A Streptomyces LuxR-family regulator and a 65-residue minibinder, edit by edit

The target is a LuxR family transcriptional regulator from unclassified Streptomyces, and the chain shown may be one domain of it: MNSTSLSTSPSTQPAPRHLAALMSAVRRSRIVTLTGQGADDRSRLATAVACRLRSNFVAGTALVTLERKTGEADLTAALCSLSAGRTAPPAPGRPELPWFTGQDLLLVLDGGQHLTDRAVRRLRHLLALEPGLQLLTTSSRALGLDDEQLFPLTRGR
The starting minibinder, which serves as the first baseline: MSKSVKFKLYGDSSDPAHIALFYAILALRLLDGDDDDDDDEELREAKRMARKALRAAEEELRRRQ

Here is the predicted structure of the unmutated complex.
């Protein structure tokens, strides 16, 4: 039986308790939005989740960092760039073509407060069309996505 | 006008070509579609990029057969 302890250390590493809790939230909820405290704390934690959960998703995890106002065309360009980055020759053990049964991806959007309303509406539409897509965002506020689960960071507890 | 968007991929998959196809399909679905004469230039360019990404992923998978 694992013991879990609360940590409030002010380091550059994410707190172990917060990391485990957020990973659990992502496993239980399709759309999770990390809010609260400083943007750097949110970014470090989201990056750690993307790294730690990479083997849980058939297509792995992708961390997309949004540093300024981001529209739907910007998101599309990011997905195209992710596609281009994955065309390297495959390792031995030739895989089958994807038939999209059981396809899963965790898309991590760091800086969701920068998304335009139109980009959020398009993201909502994409989530409805691709049931294997799971979302973790960081944001200063809720994005307003359907079934969005908030994970507020609190340091003063 | 392009925004500063940075990304990093994490994955243990041994088949980057199939993952590239998946991302290209996501890009196309994000835009839902057709070239429309009413689209602004930025949106038309994004649609062209997504279609190009799809063709590149499909060509890579074909080449491996």
């Amino acid at each position: 039986m694992n013991s879990t302890s609360l940590s409030t250390s002010p380091s550059t590493q994410p707190a172990p308790r917060h990391l485990a809790a957020l990973m659990s939230a992502v496993r239980r909820s399709r759309i999770v939005t990390l809010t609260g405290q400083g943007a750097d704390d949110r970014s470090r934690l989201a990056t750690a989740v993307a790294c730690r959960l990479r083997s849980n998703f058939v297509a792995g995890t992708a961390l997309v960092t949004l540093e300024r106002k981001t529209g739907e065309a910007d998101l599309t360009a990011a997905l195209c760039s992710l596609s281009a980055g994955r065309t390297a020759p495959p390792a031995p053990g030739r895989p089958e073509l994807p038939w999209f049964t059981g396809q899963d991806l965790l898309l991590v959007l760091d800086g969701g407060q920068h998304l335009t309303d139109r980009a959020v509406r398009r993201l909502r539409h994409l989530l409805a069309l691709e049931p294997g897509l799971q979302l973790l965002t960081t944001s200063s506020r809720a994005l307003g996505l359907d079934d969005e689960q908030l994970f507020p960071l609190t340091r003063g507890r | 006008m392009s925004k500063s968007v940075k990304f990093k991929l994490y994955g243990d998959s041994s088949d980057p070509a199939h993952i590239a196809l998946f991302y290209a399909i996501l890009a196309l679905r994000l835009l839902d579609g057709d070239d429309d004469d009413d689209d602004d230039e930025e949106l038309r360019e994004a649609k062209r990029m997504a279609r190009k990404a799809l063709r590149a992923a499909e060509e890579e998978l074909r080449r491996r057969q």
Every structure and every change in binding described here was computed by a model; none was measured.

1. The first mutant carried L30F. Leu30 sat on the binder's first helix, against the target's Leu75, Thr76, Arg122 and Leu126. For L30F, predicted binding was about steady, so the baseline stood. Phe30 kept those four neighbors and added Glu72, Leu79, Ala119 and Leu123. Elsewhere, binder Ala20 lost target Ser83 and Ala53 lost Cys80, which may have offset the ring's wider reach.

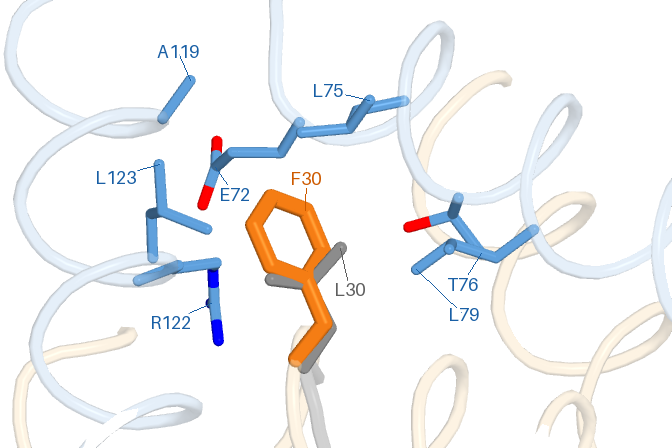
Close-up of L30F, with the old side chain gray, the new one orange, and target residues including Glu72, Leu79 and Arg122 blue. Here and below, any dashes link polar atoms that lie close in one sampled model; the description keeps to bonds found in a majority of the models.

2. Next came L30I + A53P + R64N. Leu30 had the same four neighbors, while on the second helix Ala53 touched target Cys80 and Arg64 touched Pro90. If the binder underwent these edits, its complex was predicted to form less readily, and the baseline stayed. The model could not place this mutant with confidence, so there were no new contacts to read. One plausible strain was Pro53, since proline tends to disrupt a helix.

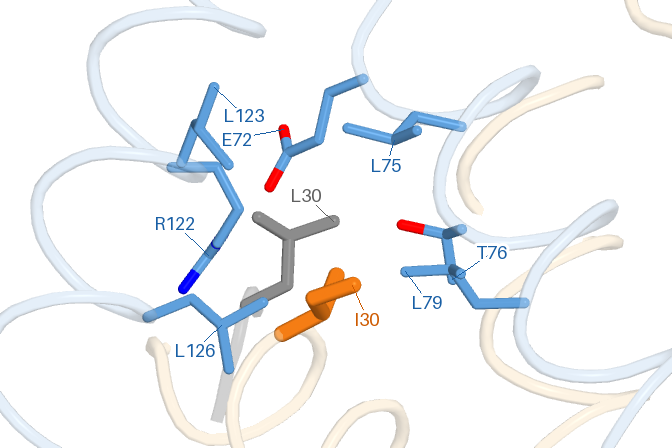
Close-up of L30I, with target residues including Leu75, Arg122 and Leu126.

3. The third mutant combined K6R + K8E + Y10F, all on the binder's edge strand. Lys6 paired backbone to backbone with target Thr65 and formed a salt bridge with Glu67. Lys8 made a backbone pair with Leu63. Tyr10 lay against Ala50, Cys51, Arg54, Thr61 and Leu63, with a backbone pair to Thr61. With these edits, the binder was predicted to grip the target better, and all three went into the new baseline. The backbone pairs and the Glu67 salt bridge survived, and Phe10 kept its neighbors except for side-chain contact with Thr61. Losing Tyr10's hydroxyl may have suited this largely nonpolar patch, but the trial can't separate the three edits.

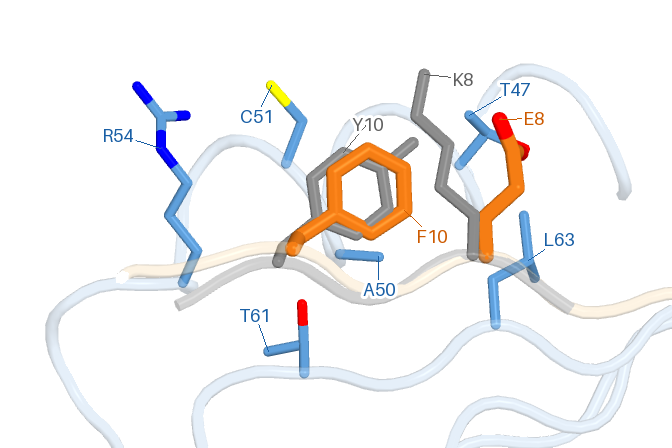
Close-up of Y10F and K8E, with target residues including Ala50, Cys51, Arg54 and Leu63.

4. E60Y came alone. Glu60, on the second helix, rested against target Pro90. The E60Y variant's predicted binding underperformed the baseline, which was kept. No reliable placement came back for Tyr60, so its contacts can't explain the drop. The loss of a negative charge is one possible factor, as target Arg86 lies in the same region.

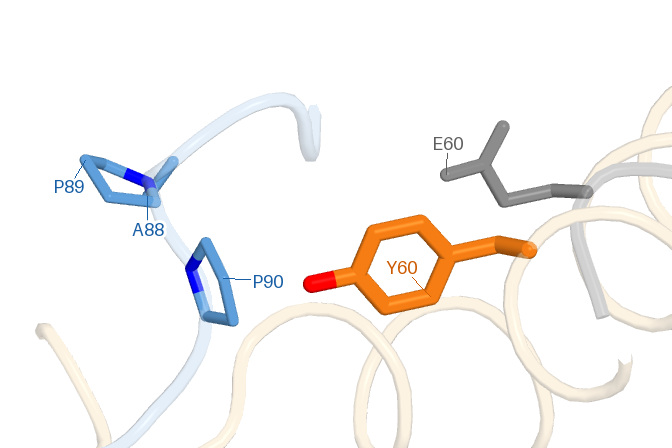
Close-up of E60Y, with target residues Ala88, Pro89 and Pro90.

5. Then came K3S + S14L + F22T. Lys3, in the opening loop, made only slight contact with target Arg68. Ser14, in a later loop, had no steady partner. Phe22, on the first helix, touched Phe100, Asp104 and Leu105. For this trio, binding was predicted to be higher, and it became the baseline. Leu14 now met target Ala59, while Thr22 kept only a faint contact with Leu105. Binder Asp12 gained a salt bridge with Arg54 and a hydrogen bond to Ser55, and Tyr23 reached Leu79. Pro16 lost Ala88, and both Ile19 and Ala20 lost Arg86. The new charge pairing at Asp12 probably helped, though no single edit can claim the gain.

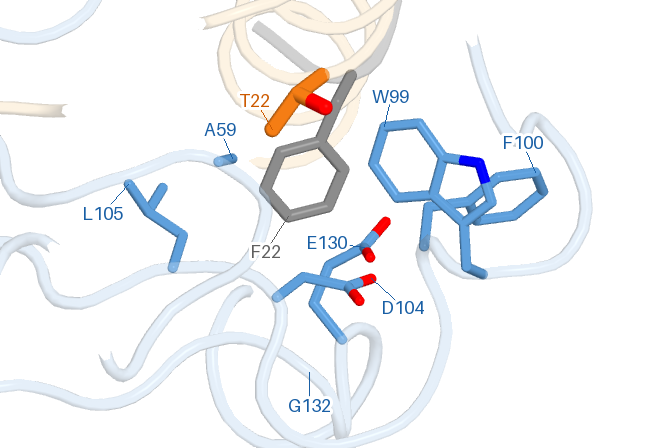
Close-up of F22T, with target residues including Phe100, Asp104 and Leu105.

6. The next mutant was L30Y + D32F + A46E. Leu30 held its usual four neighbors, Asp32 made a backbone hydrogen bond to target His125 from a loop, and Ala46, on the second helix, sat against Ala73 and Thr76. If the binder underwent this trio, the complex was predicted to form far less readily, and the baseline stood. The model gave no trustworthy arrangement. A likely contributor was Glu46, which put bulk and charge where a small alanine had been.

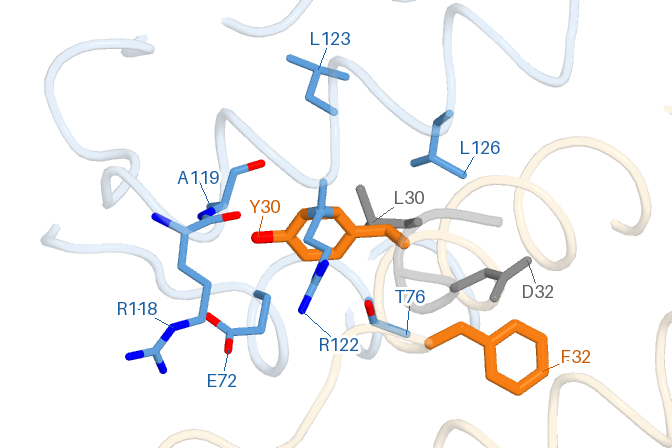
Close-up of L30Y and D32F, with target residues including Thr76, Arg118 and Arg122.

7. R6K + H18E + R64Q followed. Arg6 held Thr65 and the Glu67 salt bridge, His18 on the first helix touched target Trp99, and Arg64 only grazed Pro95. With these edits, the binder was predicted to grip the target worse, and none was carried forward. Lys6 kept the backbone pair and the salt bridge, Glu18 traded Trp99 for a salt bridge with Arg94, and Gln64 had no steady partner. Binder Asp37 also lost its salt bridge with Arg118, a plausible part of the cost.

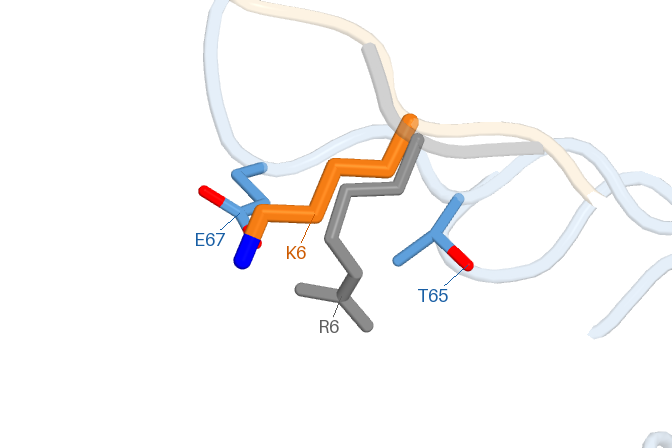
Close-up of R6K, with target residues Thr65 and Glu67.

8. Position 30 returned with L30V alone, replacing the leucine that touched target Leu75, Thr76, Arg122 and Leu126. The L30V variant's predicted binding underperformed the baseline, which remained. Val30 touched only Glu72. Ala27 gained a backbone hydrogen bond to Thr76 and Asp34 a salt bridge with Arg122, but Leu31 lost its backbone hydrogen bond to Arg122 and Asp37 its salt bridge with Arg118. Valine was probably too short to fill the space.

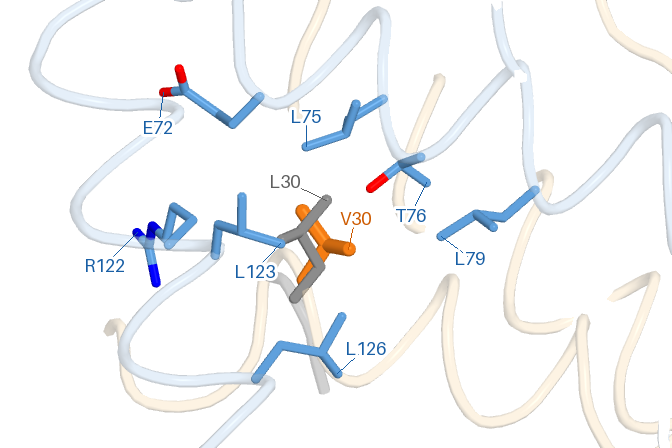
Close-up of L30V, with target residues including Glu72, Leu75 and Leu126.

9. L30F was then tried again, on the changed background. Leu30 still had the same four neighbors. For L30F, binding was this time predicted to be higher, and Phe30 joined the baseline. It met Glu72, Leu75, Leu79, Arg122, Leu123 and Leu126. Phe10 regained Leu63, Leu26 gained Leu105, and Tyr23 made a hydrogen bond to the backbone of Ala59; Tyr23 lost Leu79 and Leu43 lost Ala73. The likely reason was the large aromatic ring covering more of a greasy groove.

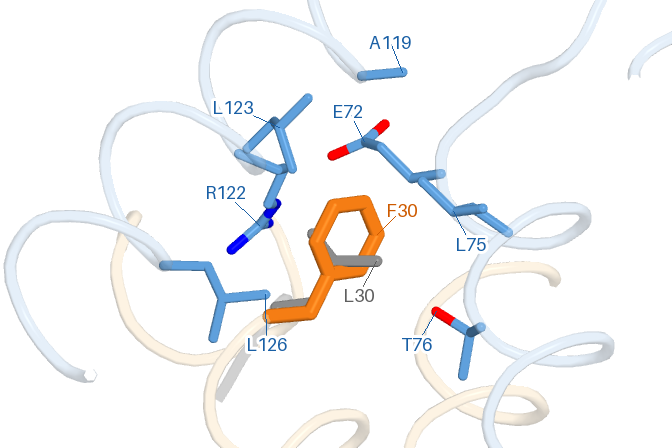
Close-up of L30F, with target residues including Glu72, Leu75, Ala119 and Leu123.

10. L54H changed a second-helix residue with no steady target contact. If the binder underwent L54H, its complex was predicted to form less readily, and the baseline held. His54 touched nothing on the target either. His18 gained Trp99, while Phe10 lost Leu63, Leu26 lost Leu126, and Tyr23 lost its hydrogen bond to Ala59. Why a distant edit should do this, the contacts don't show.

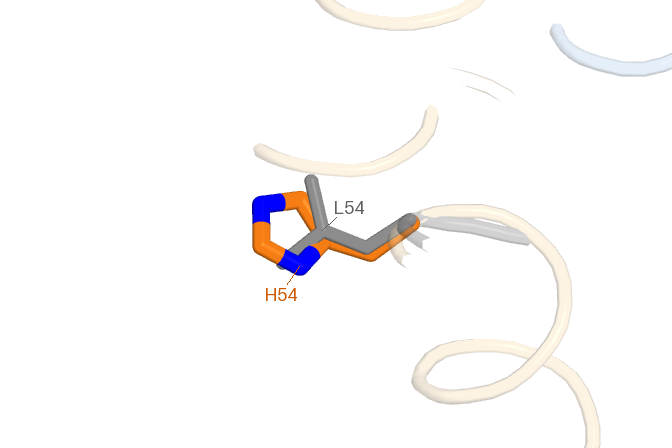
Close-up of L54H, where no target residue is close enough to be drawn.

11. Next was M1Q + F7L + L9F. Met1 had no steady partner. On the edge strand, Phe7 touched target Ser81, Leu82 and Arg86, and Leu9 touched Ala62 and Thr87. With these edits, the binder was predicted to grip the target worse, and the baseline was unchanged. Gln1 came lightly near Arg68 and Asp74, Leu7 met Val64, Ala78 and Leu82, and Phe9 moved to Ala59, Gly60, Thr61 and Arg86. Ala20 gained Ser83, but Tyr23 lost its hydrogen bond to Ala59. Phe9 may have been too large for leucine's place, though the edits came together.

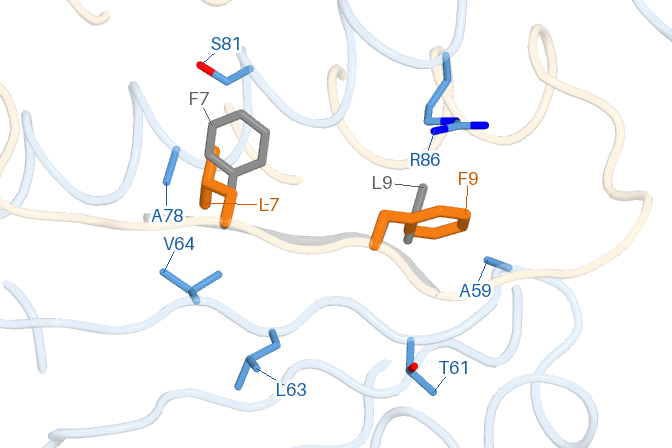
Close-up of L9F and F7L, with target residues including Ala59, Val64, Ala78 and Arg86.

12. The next mutant was M1V + R6N + L31I. Met1 was free of the target, Arg6 had its backbone pair with Thr65 and salt bridge with Glu67, and Leu31, on the first helix, touched Thr76 and made a backbone hydrogen bond to Arg122. The variant's predicted binding underperformed the baseline, which stayed. Val1 was still free. Asn6 kept the backbone pair but had only a hydrogen bond to Glu67. Ile31 kept its old contacts and added Glu72 and Arg122, Phe30 gained Thr76, and Tyr23 again lost Ala59. Swapping a charged pairing for a neutral one may have cost binding.

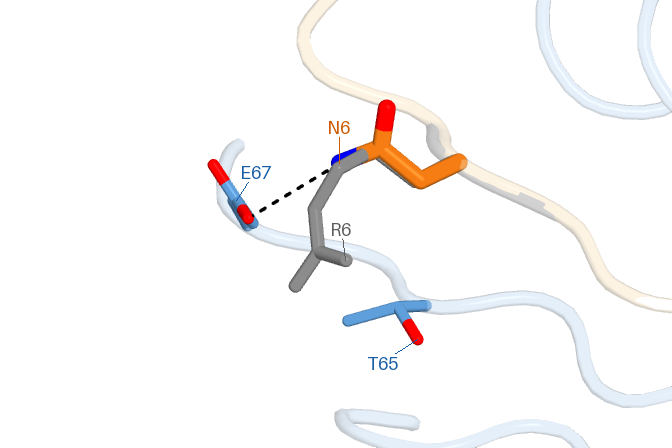
Close-up of R6N, with target residues Thr65 and Glu67.

13. Then S3Y + D12L + P16L. Ser3 only brushed target Arg68, Asp12 held Arg54 by a salt bridge and Ser55 by a hydrogen bond, and Pro16 touched Pro90. For this trio, binding was predicted to be far lower, and the baseline was kept. The model settled on no dependable pose. Leu12 could not replace the charge opposite Arg54, which probably mattered.

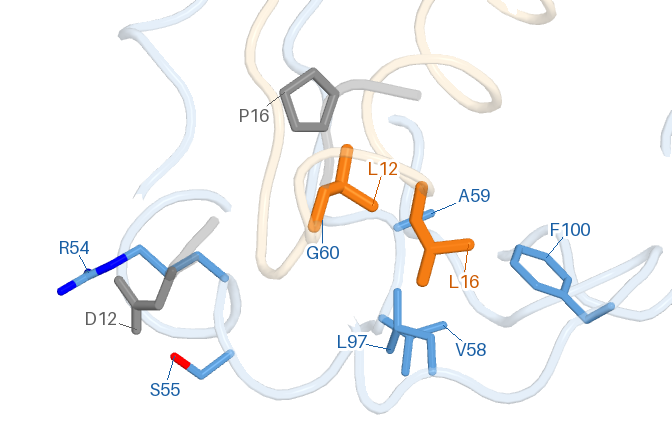
Close-up of D12L and P16L, the variant laid onto the earlier design's pose, with target residues including Arg54, Ser55 and Ala59.

14. L9F + D12L + D34N came next. Leu9 touched target Ala62 and Thr87, Asp12 held Arg54 and Ser55, and Asp34, in a loop, had no steady partner. If the binder underwent these edits, its complex was predicted to form far less readily, and the baseline stood. Phe9 shifted to Ala59, Gly60, Thr61 and Arg86, and Asn34 met Arg122. Leu12 still touched Arg54 and Ser55, but without the salt bridge, a likely part of the loss. Ile19 gained Arg86, Ala20 Ser83 and Arg64 Pro90; Tyr23 lost Ala59 and Leu26 lost Leu105.

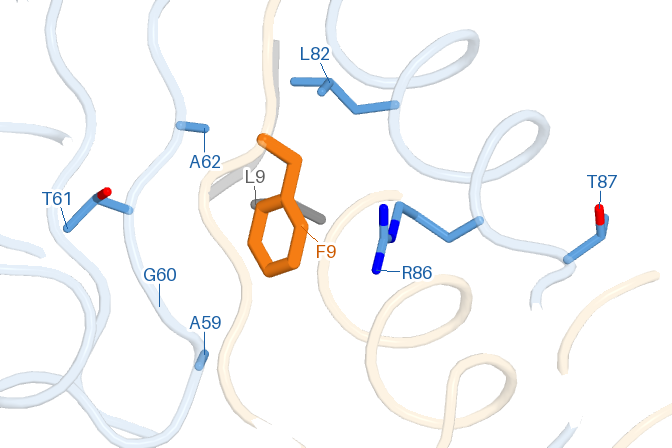
Close-up of L9F, with target residues including Ala59, Gly60, Thr61 and Ala62.

15. R6E + F7R + D37G followed. Arg6 paired with target Thr65 and Glu67, and Phe7 touched Ser81, Leu82 and Arg86. Asp37, in a loop, formed salt bridges with Arg118 and Arg122, despite lying near the like-charged Glu72. With these edits, the binder was predicted to grip the target far worse, and none was retained. No credible pose emerged. Glu6 would probably have been repelled by Glu67.

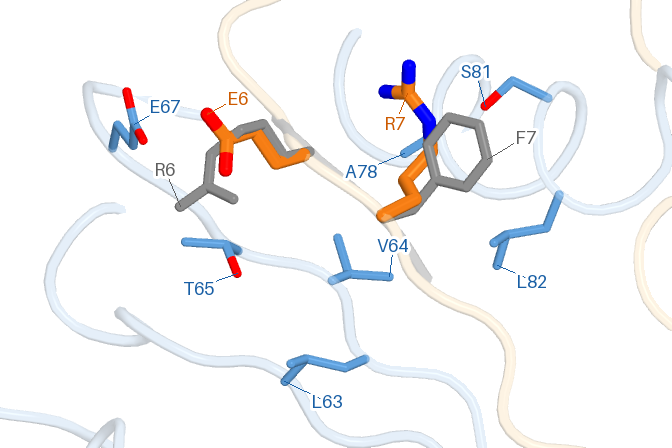
Close-up of F7R and R6E, with target residues including Val64, Glu67, Ser81 and Leu82.

16. Last came V5A + F7L + Y23L. Val5 touched target Leu66, and Phe7 touched Ser81, Leu82 and Arg86. Tyr23, on the first helix, met Ala62, Leu82, Ser83 and Leu105 and made a hydrogen bond to the backbone of Ala59. The variant's predicted binding outperformed the baseline, and all three edits were kept. The binder's pose shifted. Ala5 and Leu7 made only light contacts, and Leu23 met Leu79. Ile19 gained Leu82, and Ala20 gained Leu82 and Ala84 but lost its backbone hydrogen bond to Ser83. Arg6 lost its packing against Thr65, and Leu26 lost Leu105. Smaller side chains may have let the binder resettle, but the edits can't be separated.

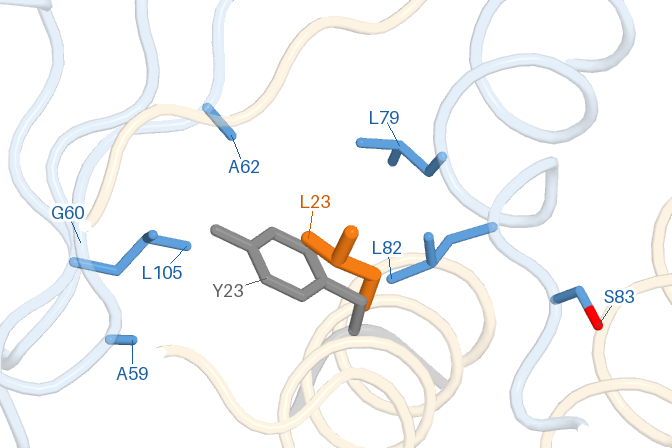
Close-up of Y23L, with target residues including Ala59, Leu79, Leu82 and Leu105.

That last mutant was the best design overall, with predicted binding far stronger than the start's: MSSSARLELFGDSLDPAHIALTLAILALRFLDGDDDDDDDEELREAKRMARKALRAAEEELRRRQ

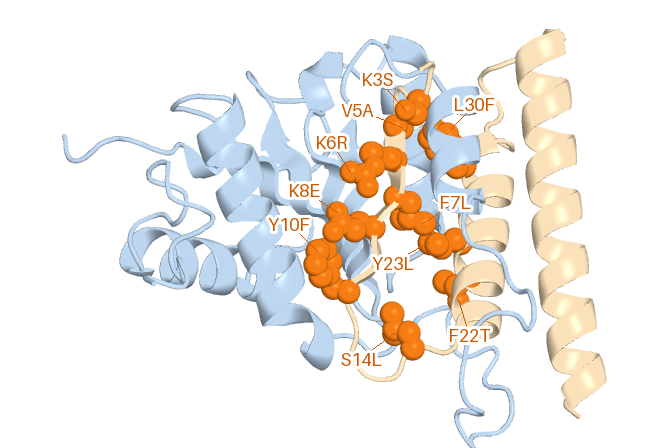
The whole final complex, target pale blue and binder pale orange, with side chains that differ from the start as orange spheres.

So what does this target seem to want? The predictions favor a large aromatic at position 30, in the groove lined by Leu75, Leu123 and Leu126. Phe did best there, Val fell short alone, and Ile and Tyr failed only in company. Phe also served at position 10, beside Ala50, Cys51 and Leu63. Along the edge strand, the backbone pairs with Thr61, Leu63 and Thr65 held in the final model.

Charge matters too. The predictions favor an acid at position 12 for Arg54, as both mutants with Leu12 fell far, though always alongside other edits. Near Arg122 and Arg86, acids at positions 36 and 60 formed salt bridges in the final model. A basic residue at position 6 looks safer than Asn or Glu opposite Glu67, although that salt bridge was not evident at the end.

Small alanines at 46 and 53 suit the second helix, against Ala73, Thr76 and Cys80. Leu is the safer choice at position 9, since Phe appeared only in losing combinations. At position 7, Leu lost in one combination and won in another, so its value depends on context or partners. Finally, leave Leu54 alone: it touches nothing on the target, yet changing it was predicted to cost binding.